# Editing a minibinder against a bacterial type-4 uracil-DNA glycosylase

The surface this binder covered was a patchwork of loops and short stretches of helix, with charged, polar and hydrophobic side chains close together. It belonged to a bacterial type-4 uracil-DNA glycosylase, an enzyme that removes uracil from DNA.

Target sequence: MSLAPVAPVQRVAPQQDASPDRKASPAPAEPAASPSSSPRAPVAQGSESKAERLEALRKIVTPCRLCEHLAASRTQTVFGVGNPDCDIMFVGEAPGADEDKQGEPFVGAAGQLLTKMIAAMGITRADVYIANVLKCRPDMPAGASGNRKPQPAEMRTCLPYLQEQIAIIQPKVLVALGLTAIEGLRGVQPGTITLSKMRGQFTEFEGIPLMPTFHPAYLLRNQAITEKRKAWEDLMKVMKVAGLPISERQRNYFLAK

Starting binder, 87 residues: MNYKEAFKKVLTDDDSYKEAYKIAVELFLKEAKKKEKSKEVKEAIKILENLLKEINKLGEKEALDGSLIDEIREDLIFIYEEFFKNQ

Folding the sequences together gives this model.
Amino acid sequence: MSLAPVAPVQRVAPQQDASPDRKASPAPAEPAASPSSSPRAPVAQGSESKAERLEALRKIVTPCRLCEHLAASRTQTVFGVGNPDCDIMFVGEAPGADEDKQGEPFVGAAGQLLTKMIAAMGITRADVYIANVLKCRPDMPAGASGNRKPQPAEMRTCLPYLQEQIAIIQPKVLVALGLTAIEGLRGVQPGTITLSKMRGQFTEFEGIPLMPTFHPAYLLRNQAITEKRKAWEDLMKVMKVAGLPISERQRNYFLAK
Amino acid sequence: MNYKEAFKKVLTDDDSYKEAYKIAVELFLKEAKKKEKSKEVKEAIKILENLLKEINKLGEKEALDGSLIDEIREDLIFIYEEFFKNQ
């Protein structure tokens, strides 16, 4: 039945789901005698779809106040958007100002570039899932502007929601957009890893292939064709794992002449 | 403050404001300019000058976003390891 995702969310939220859950990770236990009188269950109705499970999680994330300072400053949480049955899931760091206002991840300038990158892969935002490590826009001091980097503690607090999204979706491949997303997924302190050493090389997150690549905001600041080509090579590797075809035209995107 | 202290601060500091990052990039640039001008040192200087331009575009109270912080840290780590650590 419902596995750890609903249970962790219930621990952070006071609400109770009507469909109880089961943990996914059995210990290598000695067989206990099963109760022999378990009633024969009728044919189970309602293995929840991925969409239904994500919606149940959204209802728990929407009112979340675990980071009180973020809950007090945000317009709304930004849960994620896209296809629950996707093969490719993109993970960023946190909502910015535009995302906070609109309630969707990656809708500002960096998000518009991400949409073009997805289109270059021959698919649309509707074909993938997009989420961030943090569901709340990081707060800003009075009179400050911009979008600050999430703190490690904020990412640790919020990470269980992303872990549950990934566990529900089970994409064939995850794409980490920028170093902060990787730091959040790995739970590591800033300065312990670098994107140059990790970018373009598959690693894994909870058994799922993970491709680190540039955050779109970096590519907006650095328009060099060589940097765009690096990002595209990373995405072509993602396409191969996801089973997407790569045309000759796509193979040649951003090649310097 | 020396470039090593400034470097350590920006690697571990949660502050998103530009002053600490600006100081670290400026000190790295000063150190890089002391070196013999190989092709690699010239490229490091260009990287540092571009970072400073990006930082200087920010308003006084404008936070550095995570991608810019990560870019600065990445470039400083690379330059430190390639040019400063083993001198």
């Amino acid at each position: 039945m419902s596995l750890a995702p609903v249970a962790p969310v219930q621990r952070v939220a006071p609400q109770q789901d009507a469909s109880p859950d089961r943990k996914a990770s059995p210990a290598p236990a000695e067989p206990a005698a099963s109760p022999s009188s378990s009633p024969r269950a009728p044919v189970a109705q309602g293995s929840e779809s991925k969409a239904e499970r994500l919606e149940a999680l959204r209802k728990i994330v929407t009112p979340c106040r675990l980071c009180e300072h973020l809950a007090a400053s945000r317009t709304q949480t930004v849960f994620g958007v896209g296809n629950p049955d996707c093969d490719i899931m993109f993970v960023g760091e946190a909502p910015g100002a535009d995302e906070d206002k609109q309630g969707e991840p990656f809708v500002g300038a960096a998000g518009q570039l991400l949409t073009k990158m997805i289109a270059a892969m021959g698919i649309t935002r509707a074909d993938v899932y997009i989420a961030n490590v943090l569901k709340c826009r990081p707060d800003m001091p009075a009179g400050a502007s911009g979008n600050r980097k999430p703190q490690p503690a904020e990412m640790r607090t919020c990470l269980p929601y992303l872990q549950e999204q990934i566990a529900i979706i089970q994409p064939k491949v995850l794409v980490a957009l920028g170093l902060t997303a990787i730091e959040g997924l790995r739970g590591v302190q800033p300065g312990t890893i670098t994107l140059s050493k990790m970018r373009g090389q598959f690693t894994e997150f909870e058994g799922i292939p993970l491709m680190p690549t540039f955050h779109p905001a970096y590519l907006l600041r650095n328009q060099a064709i060589t940097e765009k080509r690096k990002a595209w090579e990373d995405l072509m590797k993602v396409m191969k794992v996801a089973g997407l075809p790569i045309s000759e035209r796509q193979r040649n995107y951003f090649l310097a002449k | 403050m020396n470039y090593k202290e400034a470097f350590k601060k920006v690697l571990t500091d949660d502050d998103s404001y530009k002053e600490a990052y600006k100081i670290a990039v400026e000190l790295f640039l000063k150190e890089a300019k002391k070196k013999e001008k190989s092709k690699e040192v010239k490229e490091a200087i260009k990287i540092l000058e571009n970072l400073l331009k990006e930082i200087n575009k920010l308003g006084e109270k404008e936070a550095l976003d995570g991608s810019l912080i990560d870019e600065i840290r990445e470039d400083l780590i690379f330059i430190y390891e390639e040019f400063f650590k083993n001198q």

All structures and effects on binding here came from a model's assessment of predicted interfaces, and none was measured. Each round edited the best design so far, called the parent, and was compared with it.

## Round 1: position 74

E to D at position 74, in the binder's fourth helix, was predicted to be helpful. E74 had packed against target T194, L195 and S196, hydrogen bonding to the S196 side chain and the backbone of L195 and S196. D74 kept the backbone bonds. A shorter, less flexible acid may have held them at lower cost. This design became the parent.

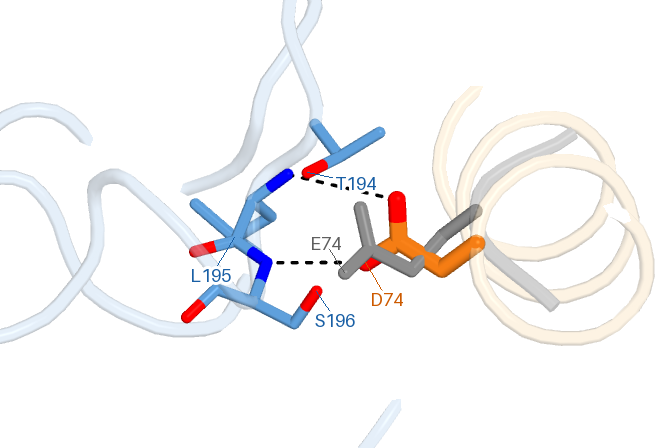
E to D at position 74, with the old side chain gray, the new one orange, and target T194, L195 and S196 blue. Here and below, any dashes link polar atoms that lie close in one sampled model; the text follows the consensus of the predictions, so the two can differ.

## Round 2: positions 62, 63, 69 and 84

The binder received E to R at position 62, A to I at position 63, I to V at position 69 and F to L at position 84. The set was predicted to be helpful.

In the loop before the fourth helix, R62 traded packing on target S145 for a hydrogen bond to the A142 backbone. I63 lost alanine's backbone bond with S145 but extended its packing from R148 to M140 and P141, which plausibly suited a larger hydrophobic side chain. V69 still lay against target K149, and position 84 stayed out of steady contact. The pose shifted, and no single edit could be credited. All four were carried forward.

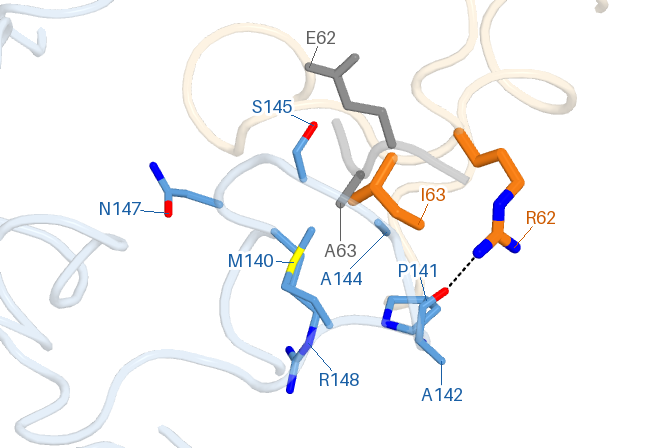
A to I at position 63 and E to R at position 62, with target M140, P141, A142, S145 and R148.

## Round 3: positions 46 and 75

K to E at position 46 and D to G at position 75 were together predicted to be helpful. These helical positions had no steady target contact before or after, so their own contacts did not explain the gain. The binder shifted, bringing its Y17 against target A144 and its E43 into a salt bridge with K230. Both edits were kept.

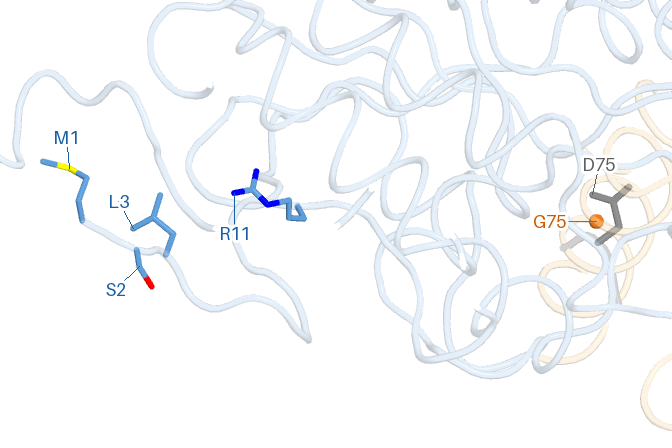
D to G at position 75, with target M1, S2, L3 and R11.

## Round 4: position 64

For L to Y at position 64, the predicted effect was very harmful. This loop leucine had only grazed target N147, R148 and K149, yet with tyrosine the model could not place the binder reliably. The ring may have been too bulky for the loop's shape. The parent stayed.

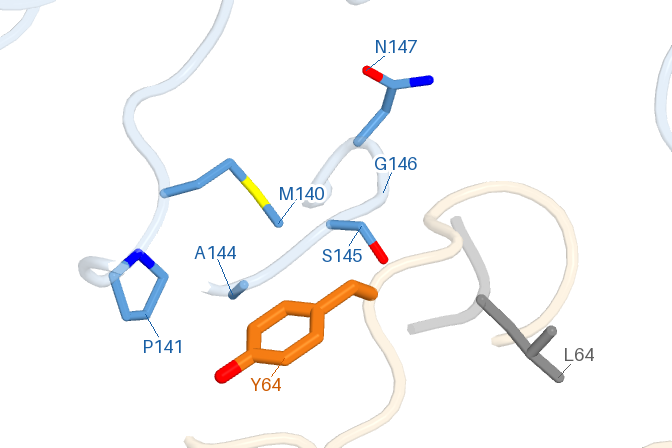
L to Y at position 64, with target M140, P141 and A144 through N147.

## Round 5: positions 54 and 62

Combining E to M at position 54 with R to S at position 62 was predicted to be strongly harmful. E54, in the third helix, had formed a salt bridge with target R221, which uncharged methionine scarcely reached. R62 had rested on target S145 and G146, whereas serine only brushed S145. Either loss could have mattered, and both edits were dropped.

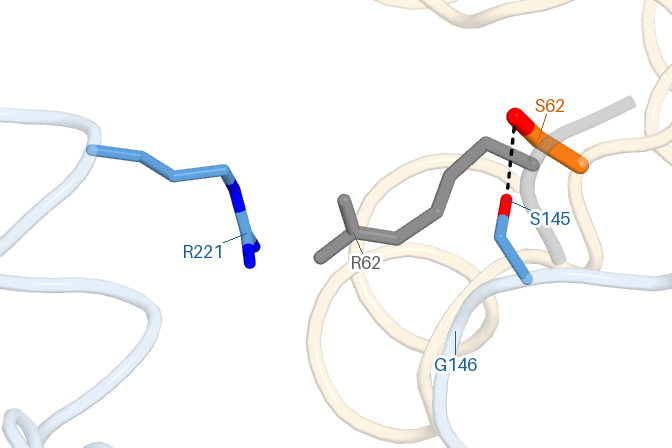
R to S at position 62, with target S145, G146 and R221.

## Round 6: positions 54 and 67

E to D at position 54 came with S to Y at position 67, and the pair was predicted to be harmful. D54 preserved the bridge to target R221. Y67, early in the fourth helix, added Y218 and R221 to serine's contacts with H215 and A217. Elsewhere, binder E43 and I47 lost their target contacts. The ring may have crowded this spot, though its effect was not isolated. The parent was retained.

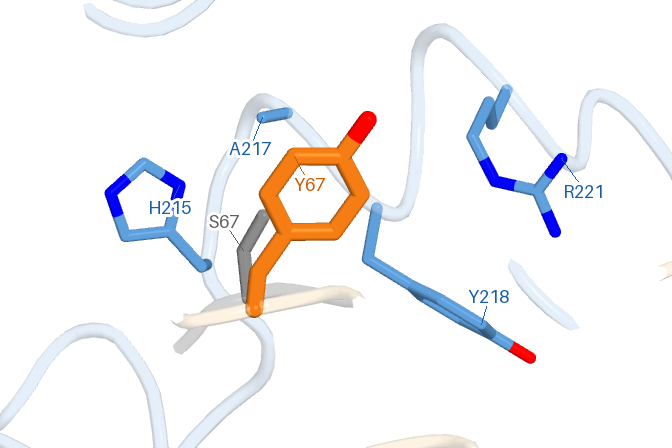
S to Y at position 67, with target H215, A217, Y218 and R221.

## Round 7: position 73

The model predicted R to G at position 73 to be very harmful. R73 had sat near the like charge of target K149, so removing it might have looked attractive. Glycine made no steady contact, and the pose moved. A second glycine close to G75 may have loosened the fourth helix. The edit was discarded.

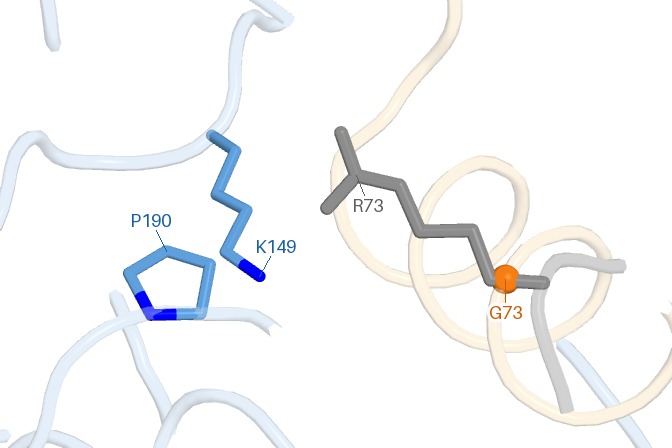
R to G at position 73, with target K149 and P190.

## Round 8: positions 47 and 63

I to T at position 47 and I to M at position 63 were jointly predicted to be helpful. In the third helix, I47 had packed on target E227, while T47 only skimmed Y218 and N222. M63 added P141 to the contacts that I63 by then made with M140, A144 and R148, and kept a backbone bond with S145. Flexible methionine may have fitted this loop more closely. Binder D13 also gained a salt bridge with target K149. The edits shared the credit and formed the new parent.

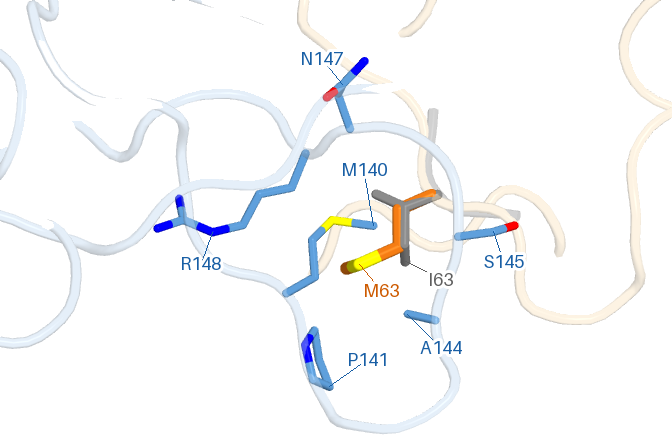
I to M at position 63, with target M140, P141, A144, S145 and R148.

## Round 9: positions 67 and 71

Next came S to T at position 67 and E to L at position 71, a combination predicted to be highly harmful. T67 exchanged contact with target H215 for Y218. One helical turn along, L71 kept glutamate's packing on Y218 but lost F214. A hydrophobic replacement thus fitted these aromatic neighbours no better, although branched threonine could also have been responsible. Neither edit was kept.

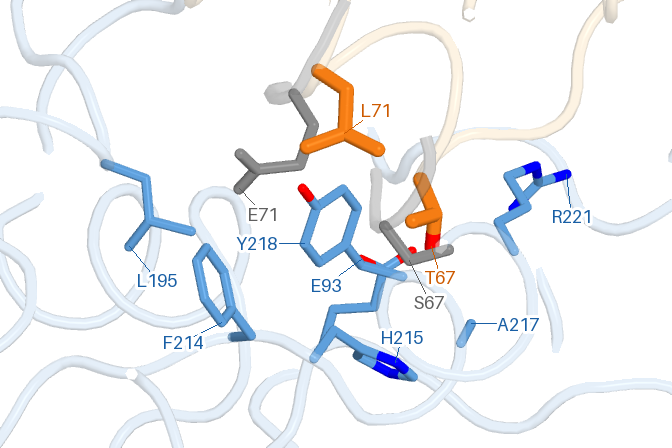
S to T at position 67 and E to L at position 71, with target F214, H215, A217 and Y218.

## Round 10: position 74

D to M at position 74 was predicted to be severely harmful. Aspartate had hydrogen bonded to the target's L195 and S196 backbone and the S196 side chain. With methionine, no dependable pose emerged. Since both acids had made these bonds, the site probably needed a strong hydrogen bond acceptor. D74 remained.

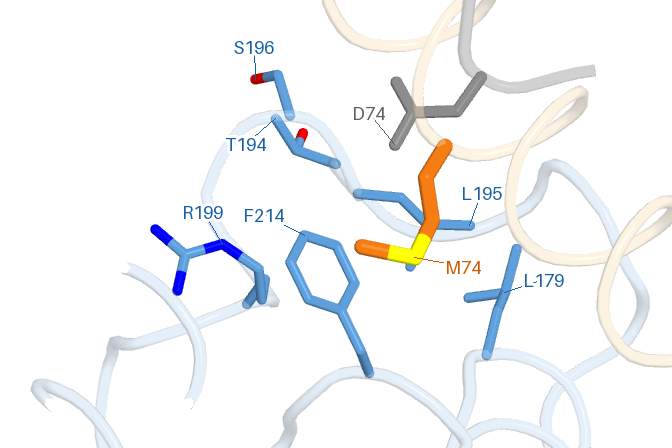
D to M at position 74, with target T194, L195 and S196.

## Round 11: position 63

Changing M to P at position 63 was predicted to be harmful. Proline still packed on target M140, P141 and R148, but lost A144 and the backbone bond with S145, and the pose shifted. Its rigid ring and lack of an amide hydrogen likely suited this loop pairing poorly. The parent kept M63.

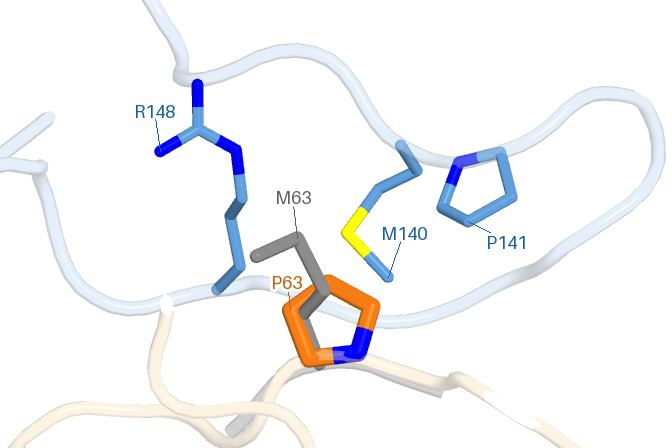
M to P at position 63, with the old binder laid onto the new pose beside target M140, P141 and R148.

## Round 12: positions 62 and 68

R to E at position 62, paired with L to A at position 68, was predicted to be very harmful. E62 removed a like charge near target R221 but hardly touched S145 and G146, where arginine had packed. A68 gave up most of leucine's contact with R221. Lost packing at either position may have outweighed any electrostatic relief. The pose changed, and the parent stood.

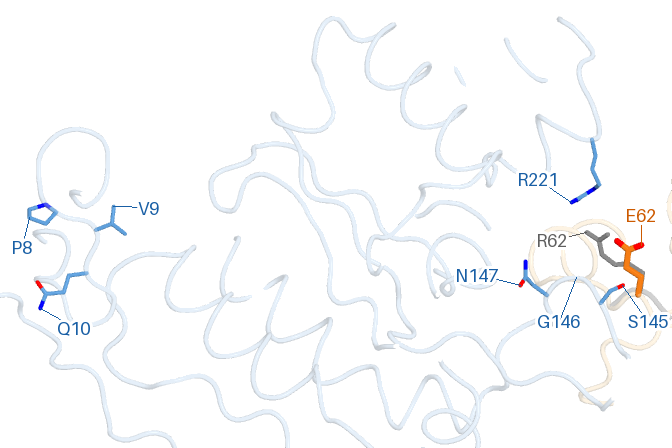
R to E at position 62, with target S145, G146 and R221.

## Round 13: positions 17 and 70

With Y to P at position 17 and D to E at position 70, the predicted result was strongly harmful. Loop residue P17 lost tyrosine's contact with target A144. E70 kept the hydrogen bonds to T180 and added one to the L179 backbone, but lost aspartate's salt bridge with K149. The longer acid may have overshot, or proline may have distorted its loop. Both edits were set aside.

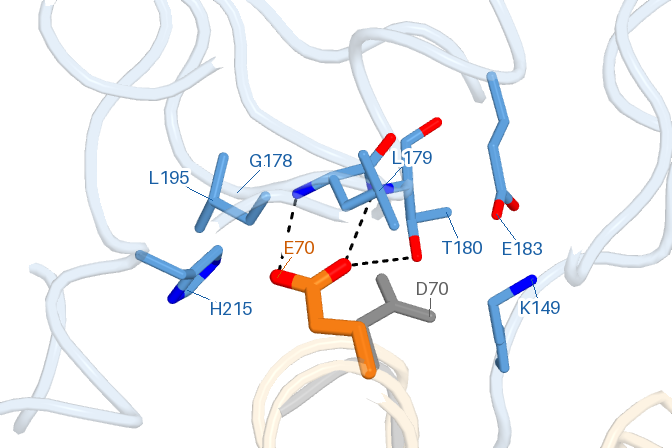
D to E at position 70, with target K149, G178, L179 and T180.

## Round 14: positions 11, 61, 64 and 74

This round combined L to V at position 11, K to E at position 61, L to Y at position 64 and D to S at position 74. The set was predicted to be very harmful, and no reliable pose was found.

In the parent, L11 had lightly touched target P190 and G191, K61 and L64 had formed backbone bonds with S145 and K149, and D74 had bonded to L195 and S196. Y64 alone had already disrupted the pose in round 4, so the other edits could not be judged. None was adopted.

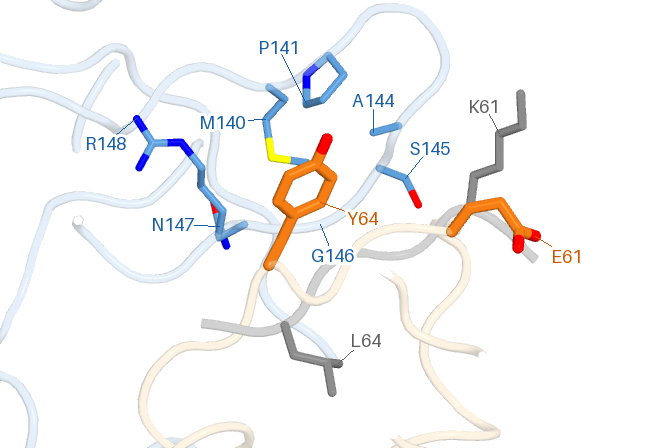
L to Y at position 64 and K to E at position 61, with the variant laid onto the earlier pose beside target M140, P141 and A144 through R148.

## The best design

The design from round 8 was best overall, with a confidently modelled interface and much better predicted binding than the start. It carried the edits of rounds 1, 2, 3 and 8, with methionine at position 63.

Final sequence: MNYKEAFKKVLTDDDSYKEAYKIAVELFLKEAKKKEKSKEVKEAIETLENLLKEINKLGEKRMLDGSLVDEIRDGLIFIYEEFLKNQ

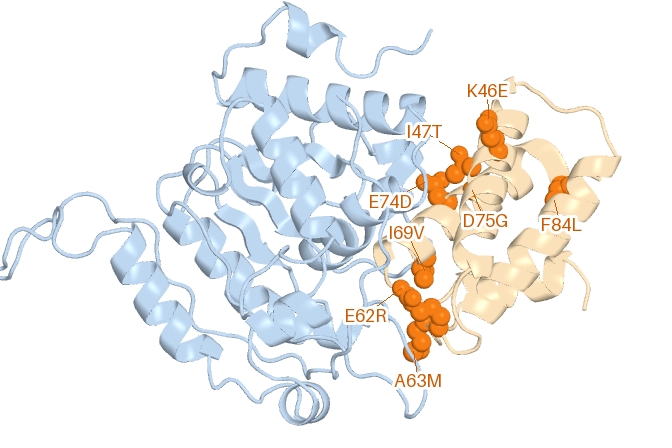
The whole final complex, with the target pale blue, the binder pale orange and side chains that differ from the start as orange spheres.

## What this target wanted from a binder

The predictions favored an interface carried by the binder's loop at positions 61 to 65 and the helix after it. The loop paired backbone to backbone with target S145, N147 and K149, and did best with a long hydrophobic side chain at position 63 against M140, P141 and R148. The helix offered short acids: D74 to L195 and S196, and D70 to T180 and K149. Around target R221, the favored design kept an acid at position 54, leucine at 68 and a small serine at 67, with R62 on the target's loop and E71 against F214 and Y218. Of these preferences, only aspartate at 74 and methionine over proline at 63 were tested singly.

The clearest things to avoid, according to the predictions, were tyrosine at position 64, methionine at 74, glycine at 73 and, less severely, proline at 63. Removing a like charge or adding contacts did not by itself ensure better predicted binding.